# Shaping an antibody against a NIPSNAP domain

The antibody Fv in this tutorial covers a surface of helices, strands and loops, where a patch of tryptophan, methionine and valine lies among acidic and polar side chains. That surface belongs to a NIPSNAP domain-containing protein from the Terrabacteria group. All structures and binding effects here are computed and await experimental confirmation.

Target sequence: MRIELTRFRVREGARAKVDEWMAFLNENEDAVRETLEPEEMYVETIFHEVVDNVDYLYWYSVQGESGQSVNHSEHWLDKHHVAFWKECIDDTYPGEDLTPRVHMVPQRVEAAMVPLVCE

Starting design: VH: QVQLQQSGPRLVRPSQTLSLTCAISGDSLGSPYRFLSWIRQSPSRGLEWLGRTQQGPPYFNDYAVSVKSRITVNPDTSRNQFTLQLNSVTPEDTALYYCARGSGEYGSASHAGYYWGQGTLVTVSS VL: QSALTQPASVSGSPGQSITISCTGTSSDIGIARFASWYQQHPDKAPKVLLYEVSKRPSGVSSRFSGSKSGNTASLTISGLQAEDQADYHCSSLQSDYTLVFGGGTKLTVL

Structure prediction before any mutation:
């Protein structure tokens, strides 16, 4: 199980496009769910913070160890999602990984975090 | 010391798939670098960037137009390595192949990589 | 067919300054923002000297500097030394997130 939290910086002037991006994801929940299973992505949450007029996005994920390296998704939602990422994220700022210290999940929930196609 | 160690066949027949592996030691595949890349070099083409994979989320690949229909770059985080697969090779794919990755201090999409493998000369012929 | 044009060769004497140019084919390509430079000695992998036009990784001599003007990025080597004799490559990030390399420049130190 991989638990990650990474901070990305938003490009100067891209806040409105980030708002479009987050609205797009929230408005297409069923399609988002379709893209998560091949990655073994059990939880993915994006947080947004503004510090000194600089926007940051925090990417929290809980993912299986065999979550495939998605080389190129043909799913229409992923194509839009990646296009938003490339437009909004400042590629001159290296993403900053935060170290997980404690991960607390009820045993019932943890047991459900397995690949959907086990058979 | 971060090191990239390449392995794979040095001779591949036309129409087969070229598979190369790049193993990373001295650090993990995890952030902060983001990109794992393959580059090749030949006398006729010079340096040629082939493609990369971003360790997400989001996960995506970028491939050079010249190879886009034939290339796959796959990370394997459990073995701390990543691979190149190039399908349907021809003698024009004969080259010295390098793997590369970024550095946390010098992470940027603007360059091919800070850490480079030793290179693998691959010959495609009958 | 490289989208980035470099001179095929340049030469200089020890102690001189030399400049290698890298020119893109379009003013909207990232050469002015995202140029990077690599030094390659025979039988060795390329080593990044500069990224984002003028940023220098730790351990790279301050004799290597980068600049830009319009659609051209430039690598300047001051105080030329014998060990600077190598091939020099430029690259740029394209708008589709792919990288391209220039044809390379052979530097001879006379």
């Amino acid at each position: 199980m991989r638990i990650e939290l990474t901070r990305f910086r938003v490009r100067e002037g891209a806040r409105a496009k980030v708002d479009e991006w987050m609205a797009f994801l929230n408005e297409n929940e069923d399609a988002v769910r379709e893209t998560l299973e091949p990655e073994e992505m059990y939880v993915e949450t994006i947080f947004h913070e503004v510090v000194d007029n600089v926007d940051y996005l925090y990417w929290y994920s809980v993912q299986g160890e065999s979550g495939q390296s998605v080389n190129h998704s043909e799913h229409w939602l992923d194509k839009h999602h990646v296009a938003f990422w490339k437009e909004c994220i400042d590629d001159t700022y290296p993403g900053e990984d935060l170290t997980p210290r404690v991960h607390m999940v009820p045993q019932r929930v943890e047991a459900a975090m397995v690949p959907l196609v086990c058979e | 010391q971060v090191q990239l160690q390449q392995s794979g066949p040095r001779l591949v027949r036309p129409s087969q798939t070229l598979s190369l592996t790049c193993a990373i030691s001295g650090d993990s595949l995890g952030s902060p670098y983001r990109f794992l890349s393959w580059i090749r070099q030949s006398p006729s083409r010079g340096l040629e960037w082939l493609g990369r994979t971003q360790q997400g989320p989001p996960y995506f690949n970028d491939y050079a137009v010249s190879v886009k229909s034939r290339i796959t770059v796959n990370p394997d985080t459990s073995r701390n390595q990543f691979t190149l697969q190039l399908n349907s090779v021809t003698p024009e794919d004969t080259a010295l192949y390098y793997c590369a990755r970024g550095s946390g201090e010098y992470g940027s999409a603007s360059h091919a990589g800070y850490y480079w493998g030793q290179g693998t000369l691959v010959t495609v012929s009958s | 067919q490289s989208a980035l044009t470099q001179p095929a060769s340049v030469s200089g004497s020890p102690g001189q300054s030399i400049t290698i140019s890298c020119t893109g084919t379009s003013s909207d390509i990232g050469i002015a923002r995202f140029a990077s430079w690599y030094q390659q000695h025979p039988d060795k992998a390329p080593k990044v000297l500069l990224y984002e036009v003028s940023k220098r990784p730790s351990g790279v001599s301050s004799r290597f500097s980068g600049s830009k003007s319009g659609n051209t990025a430039s690598l300047t080597i001051s105080g030329l030394q014998a060990e600077d004799q190598a091939d020099y490559h430029c690259s740029s990030l394209q708008s589709d997130y792919t990288l391209v390399f220039g044809g390379g420049t052979k530097l001879t130190v006379l």

Binder residues are marked HC (heavy chain) or LC (light chain), and unmarked residues are the target's. Numbering is sequential along each chain. Every round modifies the parent sequence, the best design so far.

## Round 1: HC tyrosine 59 to tryptophan; LC tyrosine 97 to arginine

HC Tyr59 in CDR-H2 rests against Glu39 and hydrogen-bonds to Gln63. LC Tyr97 in CDR-L3 lies against Trp85 and Lys86 and hydrogen-bonds to Asp91. What does replacing both do?

The pair ranks far worse, with no reliable binding geometry. Tryptophan lacks tyrosine's hydroxyl and arginine could repel Lys86, so either might be responsible.

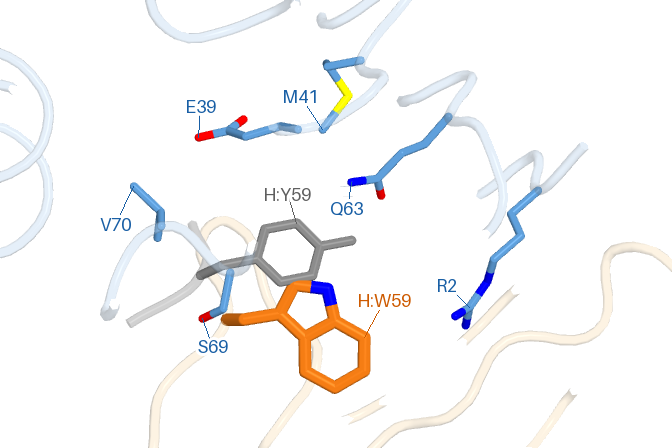
HC tyrosine 59 (gray) to tryptophan (orange), with target residues including Glu39 and Gln63 in blue. Only one of the repeated predictions is pictured each time, with dashes for its possible hydrogen bonds; the text goes by what most predictions agree on, which may be fewer bonds.

## Round 2: HC serine 31 to glutamate, phenylalanine 35 to valine, glutamine 54 to lysine, proline 58 to phenylalanine

In CDR-H1, HC Ser31 grazes Asp97 and HC Phe35 makes no lasting contact. In CDR-H2, HC Gln54 and HC Pro58 lean on Trp85. How does changing both loops fare?

Predicted affinity is far lower, and placement is uncertain. Losing proline's rigidity may unsettle CDR-H2, though no swap is isolated.

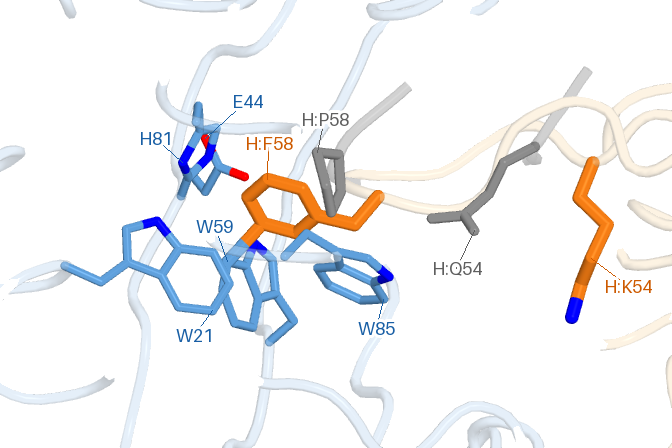
HC proline 58 to phenylalanine and glutamine 54 to lysine, with Trp59, His81 and Trp85.

## Round 3: HC serine 31 to lysine, tyrosine 59 to tryptophan

What if HC Ser31 becomes positive beside Asp97, while the ring contacting Glu39 and Gln63 grows?

The calculation strongly disfavors this and finds no dependable complex. Any charge attraction apparently fails to offset the disruption.

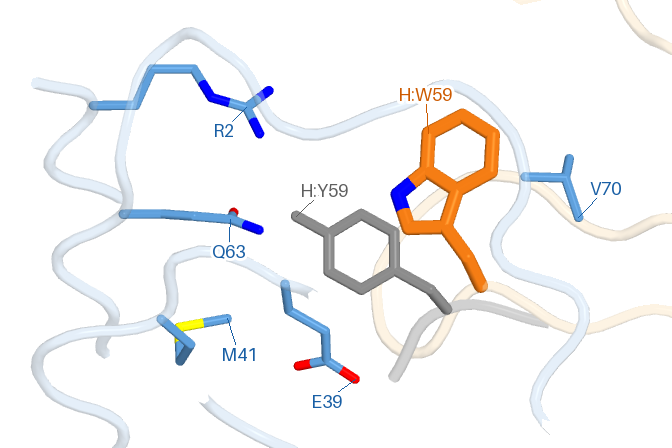
HC tyrosine 59 to tryptophan, with Glu39, Met41 and Gln63.

## Round 4: HC phenylalanine 60 to tyrosine, alanine 109 to histidine

HC Phe60 nestles against Val82, Trp85 and Lys86, while HC Ala109 in CDR-H3 meets Asp91. How do larger, more polar replacements compare?

They are predicted to weaken binding greatly, leaving the contacts unresolved. The added hydroxyl may suit the hydrophobic patch poorly, or histidine may crowd Asp91.

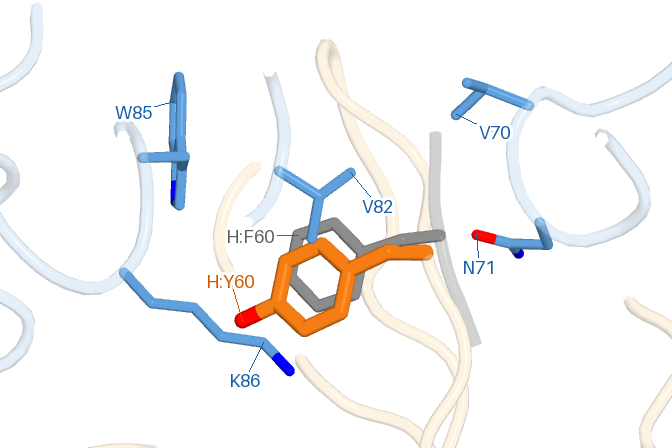
HC phenylalanine 60 to tyrosine, with Val82, Trp85 and Lys86.

## Round 5: HC serine 31 to asparagine, proline 32 to glutamine, arginine 34 to tryptophan, tyrosine 59 to histidine

HC Arg34 forms a salt bridge with Asp97, which HC Ser31 and HC Pro32 only brush. What happens when they change along with HC Tyr59, the partner of Gln63?

The variant ranks far worse and cannot be placed confidently. Tryptophan cannot keep the salt bridge, and histidine may fall short of Gln63.

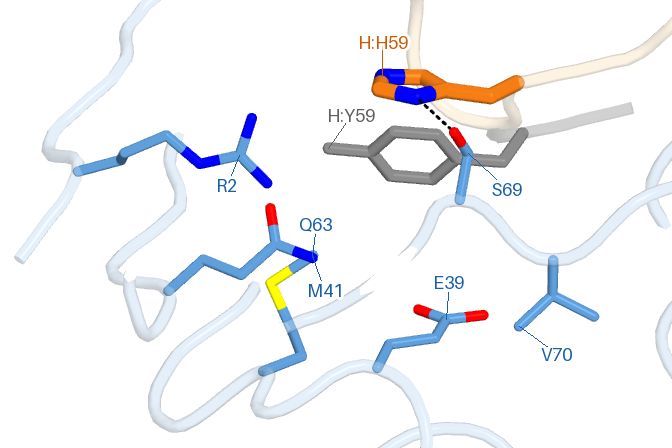
HC tyrosine 59 to histidine, with Glu39 and Gln63.

## Round 6: HC serine 31 to arginine, arginine 34 to phenylalanine, tyrosine 59 to tryptophan, glycine 107 to aspartate

Here arginine moves between positions that contact Asp97. HC Tyr59, against Glu39 and Gln63, also changes, as does HC Gly107, which skims Pro94. Which way does the prediction go?

Predicted affinity is much lower, with no trustworthy arrangement. The relocated charge may not rebuild the salt bridge, but the other swaps are suspects too.

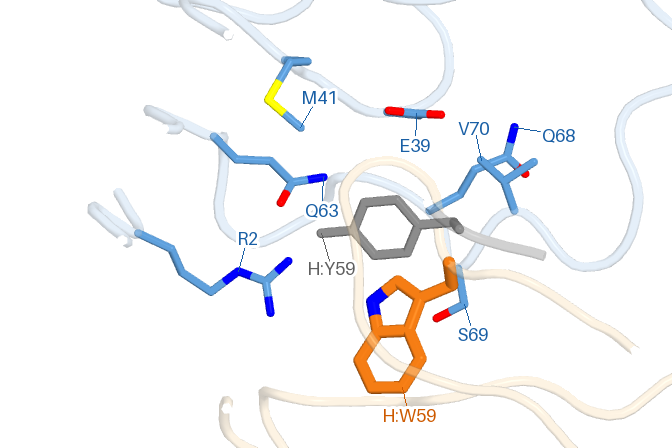
HC tyrosine 59 to tryptophan, superposed on the parent complex, with Glu39, Gln63 and Gln68.

## Round 7: HC glycine 56 to arginine, proline 57 to leucine

HC Gly56 just reaches Glu4, and HC Pro57 sits against Met41, Glu44 and Trp59. What do longer side chains do here?

They are predicted to impair binding severely, and no clear complex emerges. Glycine and proline have unusual backbone preferences that this stretch of CDR-H2 may need.

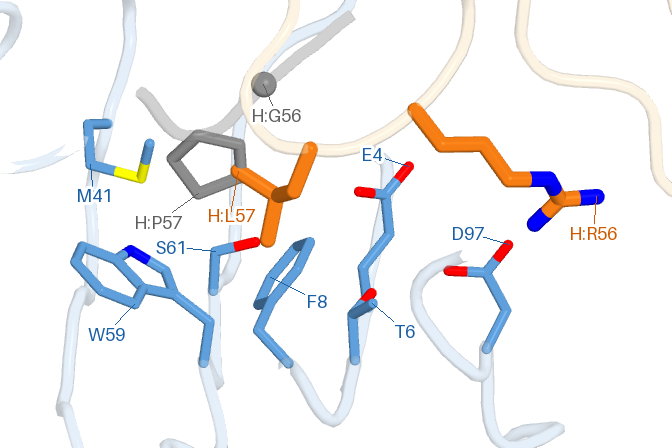
HC glycine 56 to arginine and proline 57 to leucine, with Glu4, Met41 and Trp59.

## Round 8: HC serine 31 to glutamate, proline 58 to phenylalanine, tyrosine 59 to tryptophan, phenylalanine 60 to leucine

HC Ser31 borders Asp97, while the CDR-H2 trio covers Glu39, Gln63, Val82, Trp85 and Lys86. How does a different set of shapes fare?

It is heavily disfavored by the calculation, without a settled orientation. Hydrophobic character alone probably cannot replace a specific fit, and glutamate may also repel Asp97.

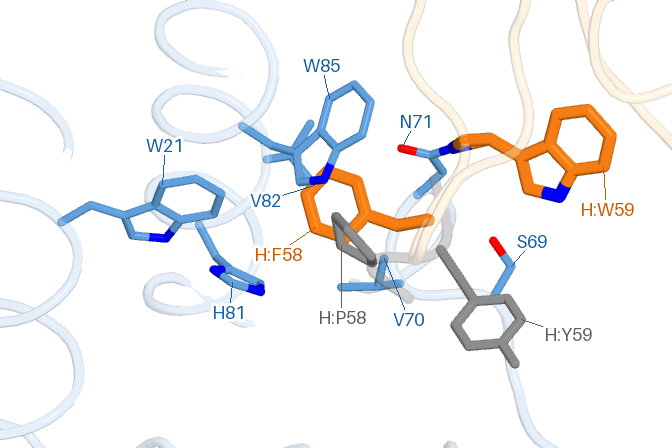
HC proline 58 to phenylalanine and tyrosine 59 to tryptophan, with Val70, His81 and Trp85.

## Round 9: HC proline 57 to asparagine, tyrosine 59 to arginine, glycine 107 to leucine; LC aspartate 96 to tyrosine

HC Pro57 contacts Met41, Glu44 and Trp59, and HC Tyr59 contacts Glu39 and Gln63. HC Gly107 brushes Pro94, while LC Asp96 has no steady partner. Do these swaps help or hurt?

Together they rank far worse, and the new contacts are unknown. Polar replacements in CDR-H2 may sacrifice ring packing, even if arginine could attract Glu39.

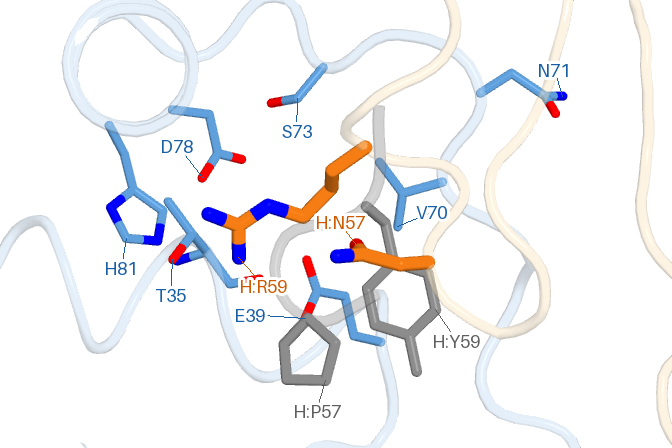
HC tyrosine 59 to arginine and proline 57 to asparagine, superposed on the parent complex, with Glu39, Val70 and His81.

## Round 10: HC arginine 34 to tyrosine, asparagine 61 to glutamate, glycine 107 to methionine, serine 108 to lysine

HC Arg34 pairs with Asp97, and HC Asn61 hydrogen-bonds to Asn71. HC Gly107 and HC Ser108 lightly touch Pro94 and Asp91, respectively. What follows from replacing them all?

Binding is predicted to weaken sharply, with no convincing placement. Removing the salt bridge is one plausible cause.

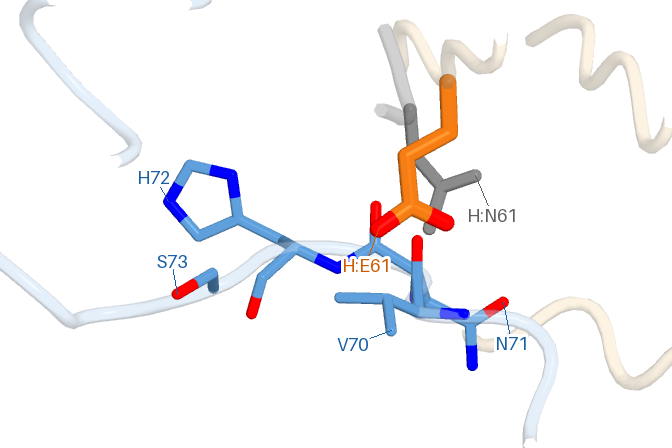
HC asparagine 61 to glutamate, superposed on the parent complex, with Asn71 and His72.

## Round 11: HC proline 32 to lysine, tyrosine 33 to histidine

HC Pro32 grazes Gly95 and Asp97, and HC Tyr33 has no steady target contact. How does this CDR-H1 pair of swaps fare?

It is predicted to improve binding, and both swaps enter the parent sequence. HC His33 settles against Thr6, Phe8 and Trp85, while HC Lys32 only brushes Asp97. Removing proline may let the smaller ring reach the surface, and positive charge may suit the acidic surroundings, but neither swap is tested alone.

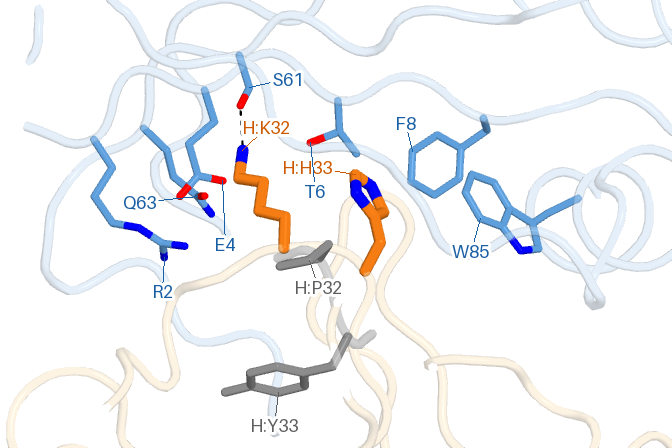
HC tyrosine 33 to histidine and proline 32 to lysine, with the binders superposed beside Thr6, Phe8 and Trp85.

## Round 12: HC glycine 30 to isoleucine, glutamine 54 to valine, phenylalanine 60 to methionine; LC arginine 33 to tyrosine

HC Gly30 skims Arg2 and Glu4, HC Gln54 and HC Phe60 share Trp85, and LC Arg33 in CDR-L1 lies near the like-charged Arg11. What is the net effect of swapping them?

Predicted affinity is far lower, and the geometry is uncertain. Disturbed packing around Trp85 may outweigh any relief from repulsion.

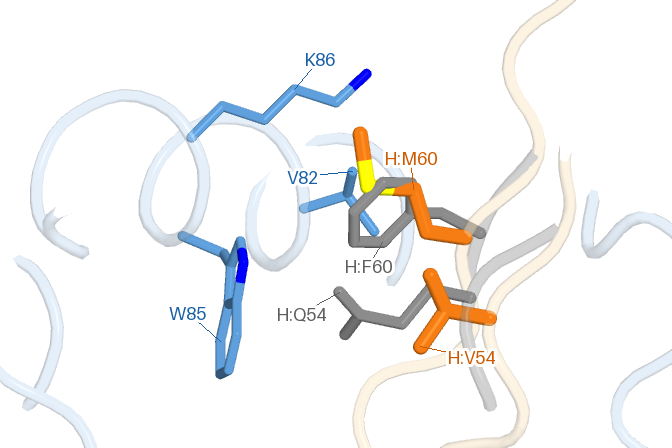
HC phenylalanine 60 to methionine and glutamine 54 to valine, superposed on the parent complex, with Val82, Trp85 and Lys86.

## Round 13: HC glycine 104 to aspartate; LC tyrosine 97 to arginine

HC Gly104 lightly touches Pro94 and Gly95, and LC Tyr97 now rests on Lys86. What does charge do at these sites?

The variant ranks far worse and lacks a reliable bound structure. Aspartate may be unwelcome beside an acidic loop, as may arginine beside Lys86.

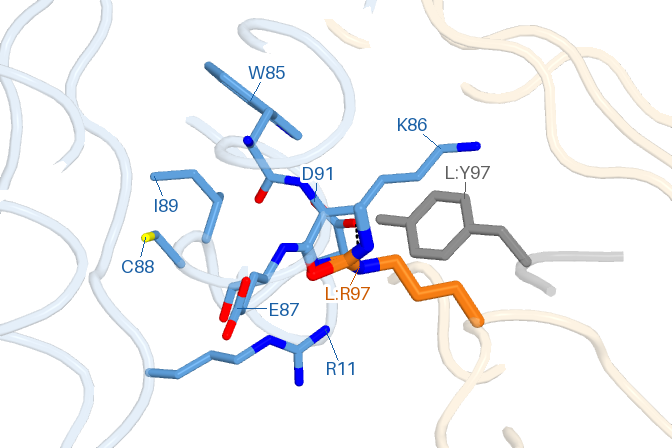
LC tyrosine 97 to arginine, with Arg11, Lys86 and Asp91.

## Round 14: HC proline 57 to threonine, proline 58 to phenylalanine, tyrosine 59 to tryptophan; LC arginine 33 to aspartate

The HC prolines together cover Met41, Glu44, Trp59, His81 and Trp85, and HC Tyr59 meets Glu39 and Gln63. What if they change while the LC charge near Arg11 reverses?

The calculation strongly disfavors the combination and cannot place it with confidence. Reshaping CDR-H2 probably costs more than the charge reversal could return.

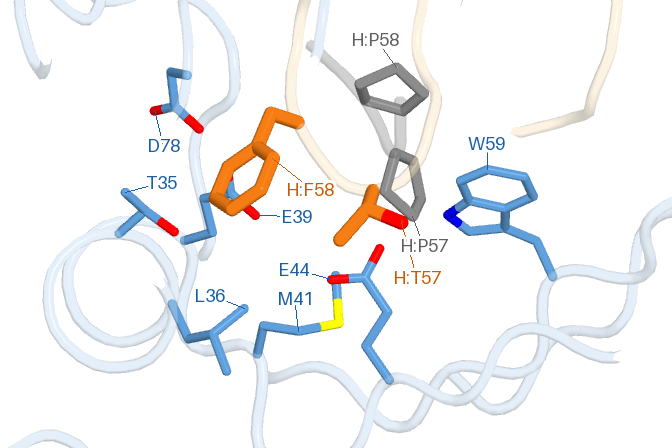
HC proline 57 to threonine and proline 58 to phenylalanine, superposed on the parent complex, with Met41, Glu44 and Trp59.

## Round 15: HC glutamine 54 to lysine, glutamine 55 to leucine, histidine 111 to phenylalanine; LC alanine 32 to tyrosine

HC Gln54 leans on Trp85, while the other residues, in CDR-H2, CDR-H3 and CDR-L1, lack steady target contacts. Where does this variant rank?

It ranks far better and becomes the parent sequence. HC Lys54 stays against Trp85, HC Leu55 grazes Gln68, and neither new aromatic steadily touches the target. Elsewhere, HC Arg34 gains hydrogen bonds to the backbone of Pro94 and Gly95, and the HC Thr77 backbone bonds to Ser69, although HC His33 loses its packing against Thr6 and Phe8.

The swapped residues' own contacts do not explain the gain, which may come from altered loop shapes. The same lysine appears in round 2, so it is no guarantee by itself.

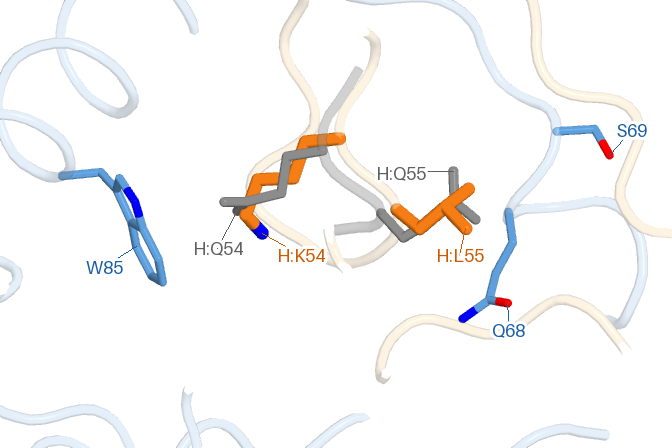
HC glutamine 54 to lysine and glutamine 55 to leucine, with Gln68, Ser69 and Trp85.

## Round 16: HC serine 108 to asparagine; LC tyrosine 97 to arginine

HC Ser108 brushes Asp91, while LC Tyr97 lies against Lys86 and Asp91 and hydrogen-bonds to the latter. How does this parent sequence respond?

The swaps are predicted to weaken binding greatly. LC Arg97 forms a salt bridge with Asp91 but sits close to the positive Arg11 and Lys86, and HC Asn108 grazes Pro94. The binder shifts: HC Asn61 regains Asn71, but HC Arg34 loses its bonds to the target backbone and HC Tyr59 loses packing against Gln68. Repulsion and displacement probably outweigh the new salt bridge.

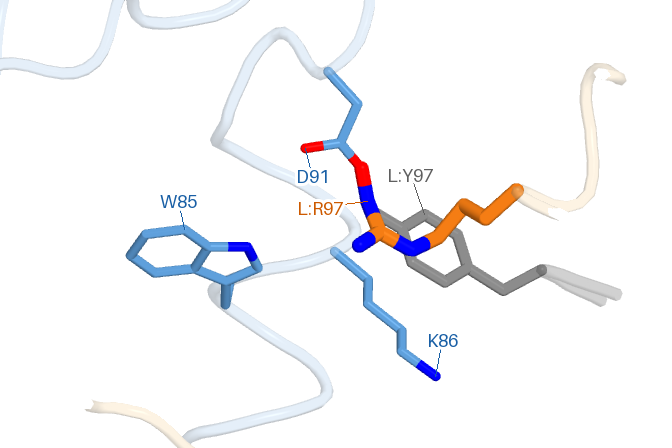
LC tyrosine 97 to arginine, with Trp85, Lys86 and Asp91.

## What this target wants from a binder

The best design carries the swaps from rounds 11 and 15. It ranks far better than the start, and its modelled interface is moderately confident.

Final design: VH: QVQLQQSGPRLVRPSQTLSLTCAISGDSLGSKHRFLSWIRQSPSRGLEWLGRTKLGPPYFNDYAVSVKSRITVNPDTSRNQFTLQLNSVTPEDTALYYCARGSGEYGSASFAGYYWGQGTLVTVSS VL: QSALTQPASVSGSPGQSITISCTGTSSDIGIYRFASWYQQHPDKAPKVLLYEVSKRPSGVSSRFSGSKSGNTASLTISGLQAEDQADYHCSSLQSDYTLVFGGGTKLTVL

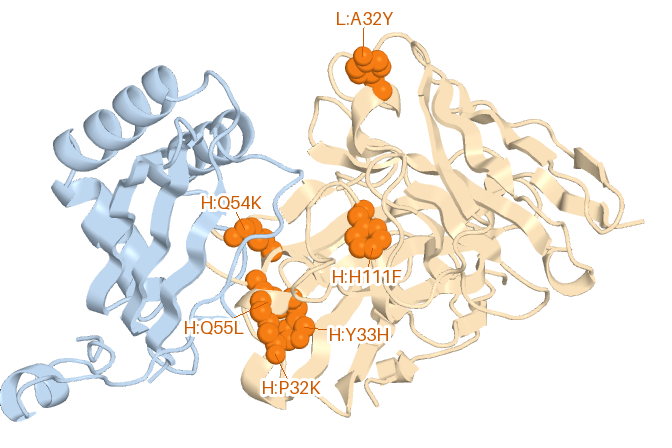
The final complex, with the target pale blue, the binder pale orange and side chains that differ from the start as orange spheres.

The predictions favor preserving the CDR-H2 core: compact HC Pro57 and HC Pro58 against Met41, Trp59 and Trp85, a hydroxyl-bearing ring at HC Tyr59 for Gln63, and a nonpolar ring at HC Phe60 against Val82, Trp85 and Lys86. Around it, the favored designs keep positive HC Arg34 for Asp97, negative HC Asp62 (never varied) for Lys86, and neutral, aromatic LC Tyr97 between Lys86 and Asp91.

The calculation disfavors every combination that alters that core, removes HC Arg34 or puts arginine at LC position 97. Because swaps always come in groups, these individual preferences are inferences. The predicted gains come from keeping those anchors and adjusting loop positions that mostly make little contact with the target.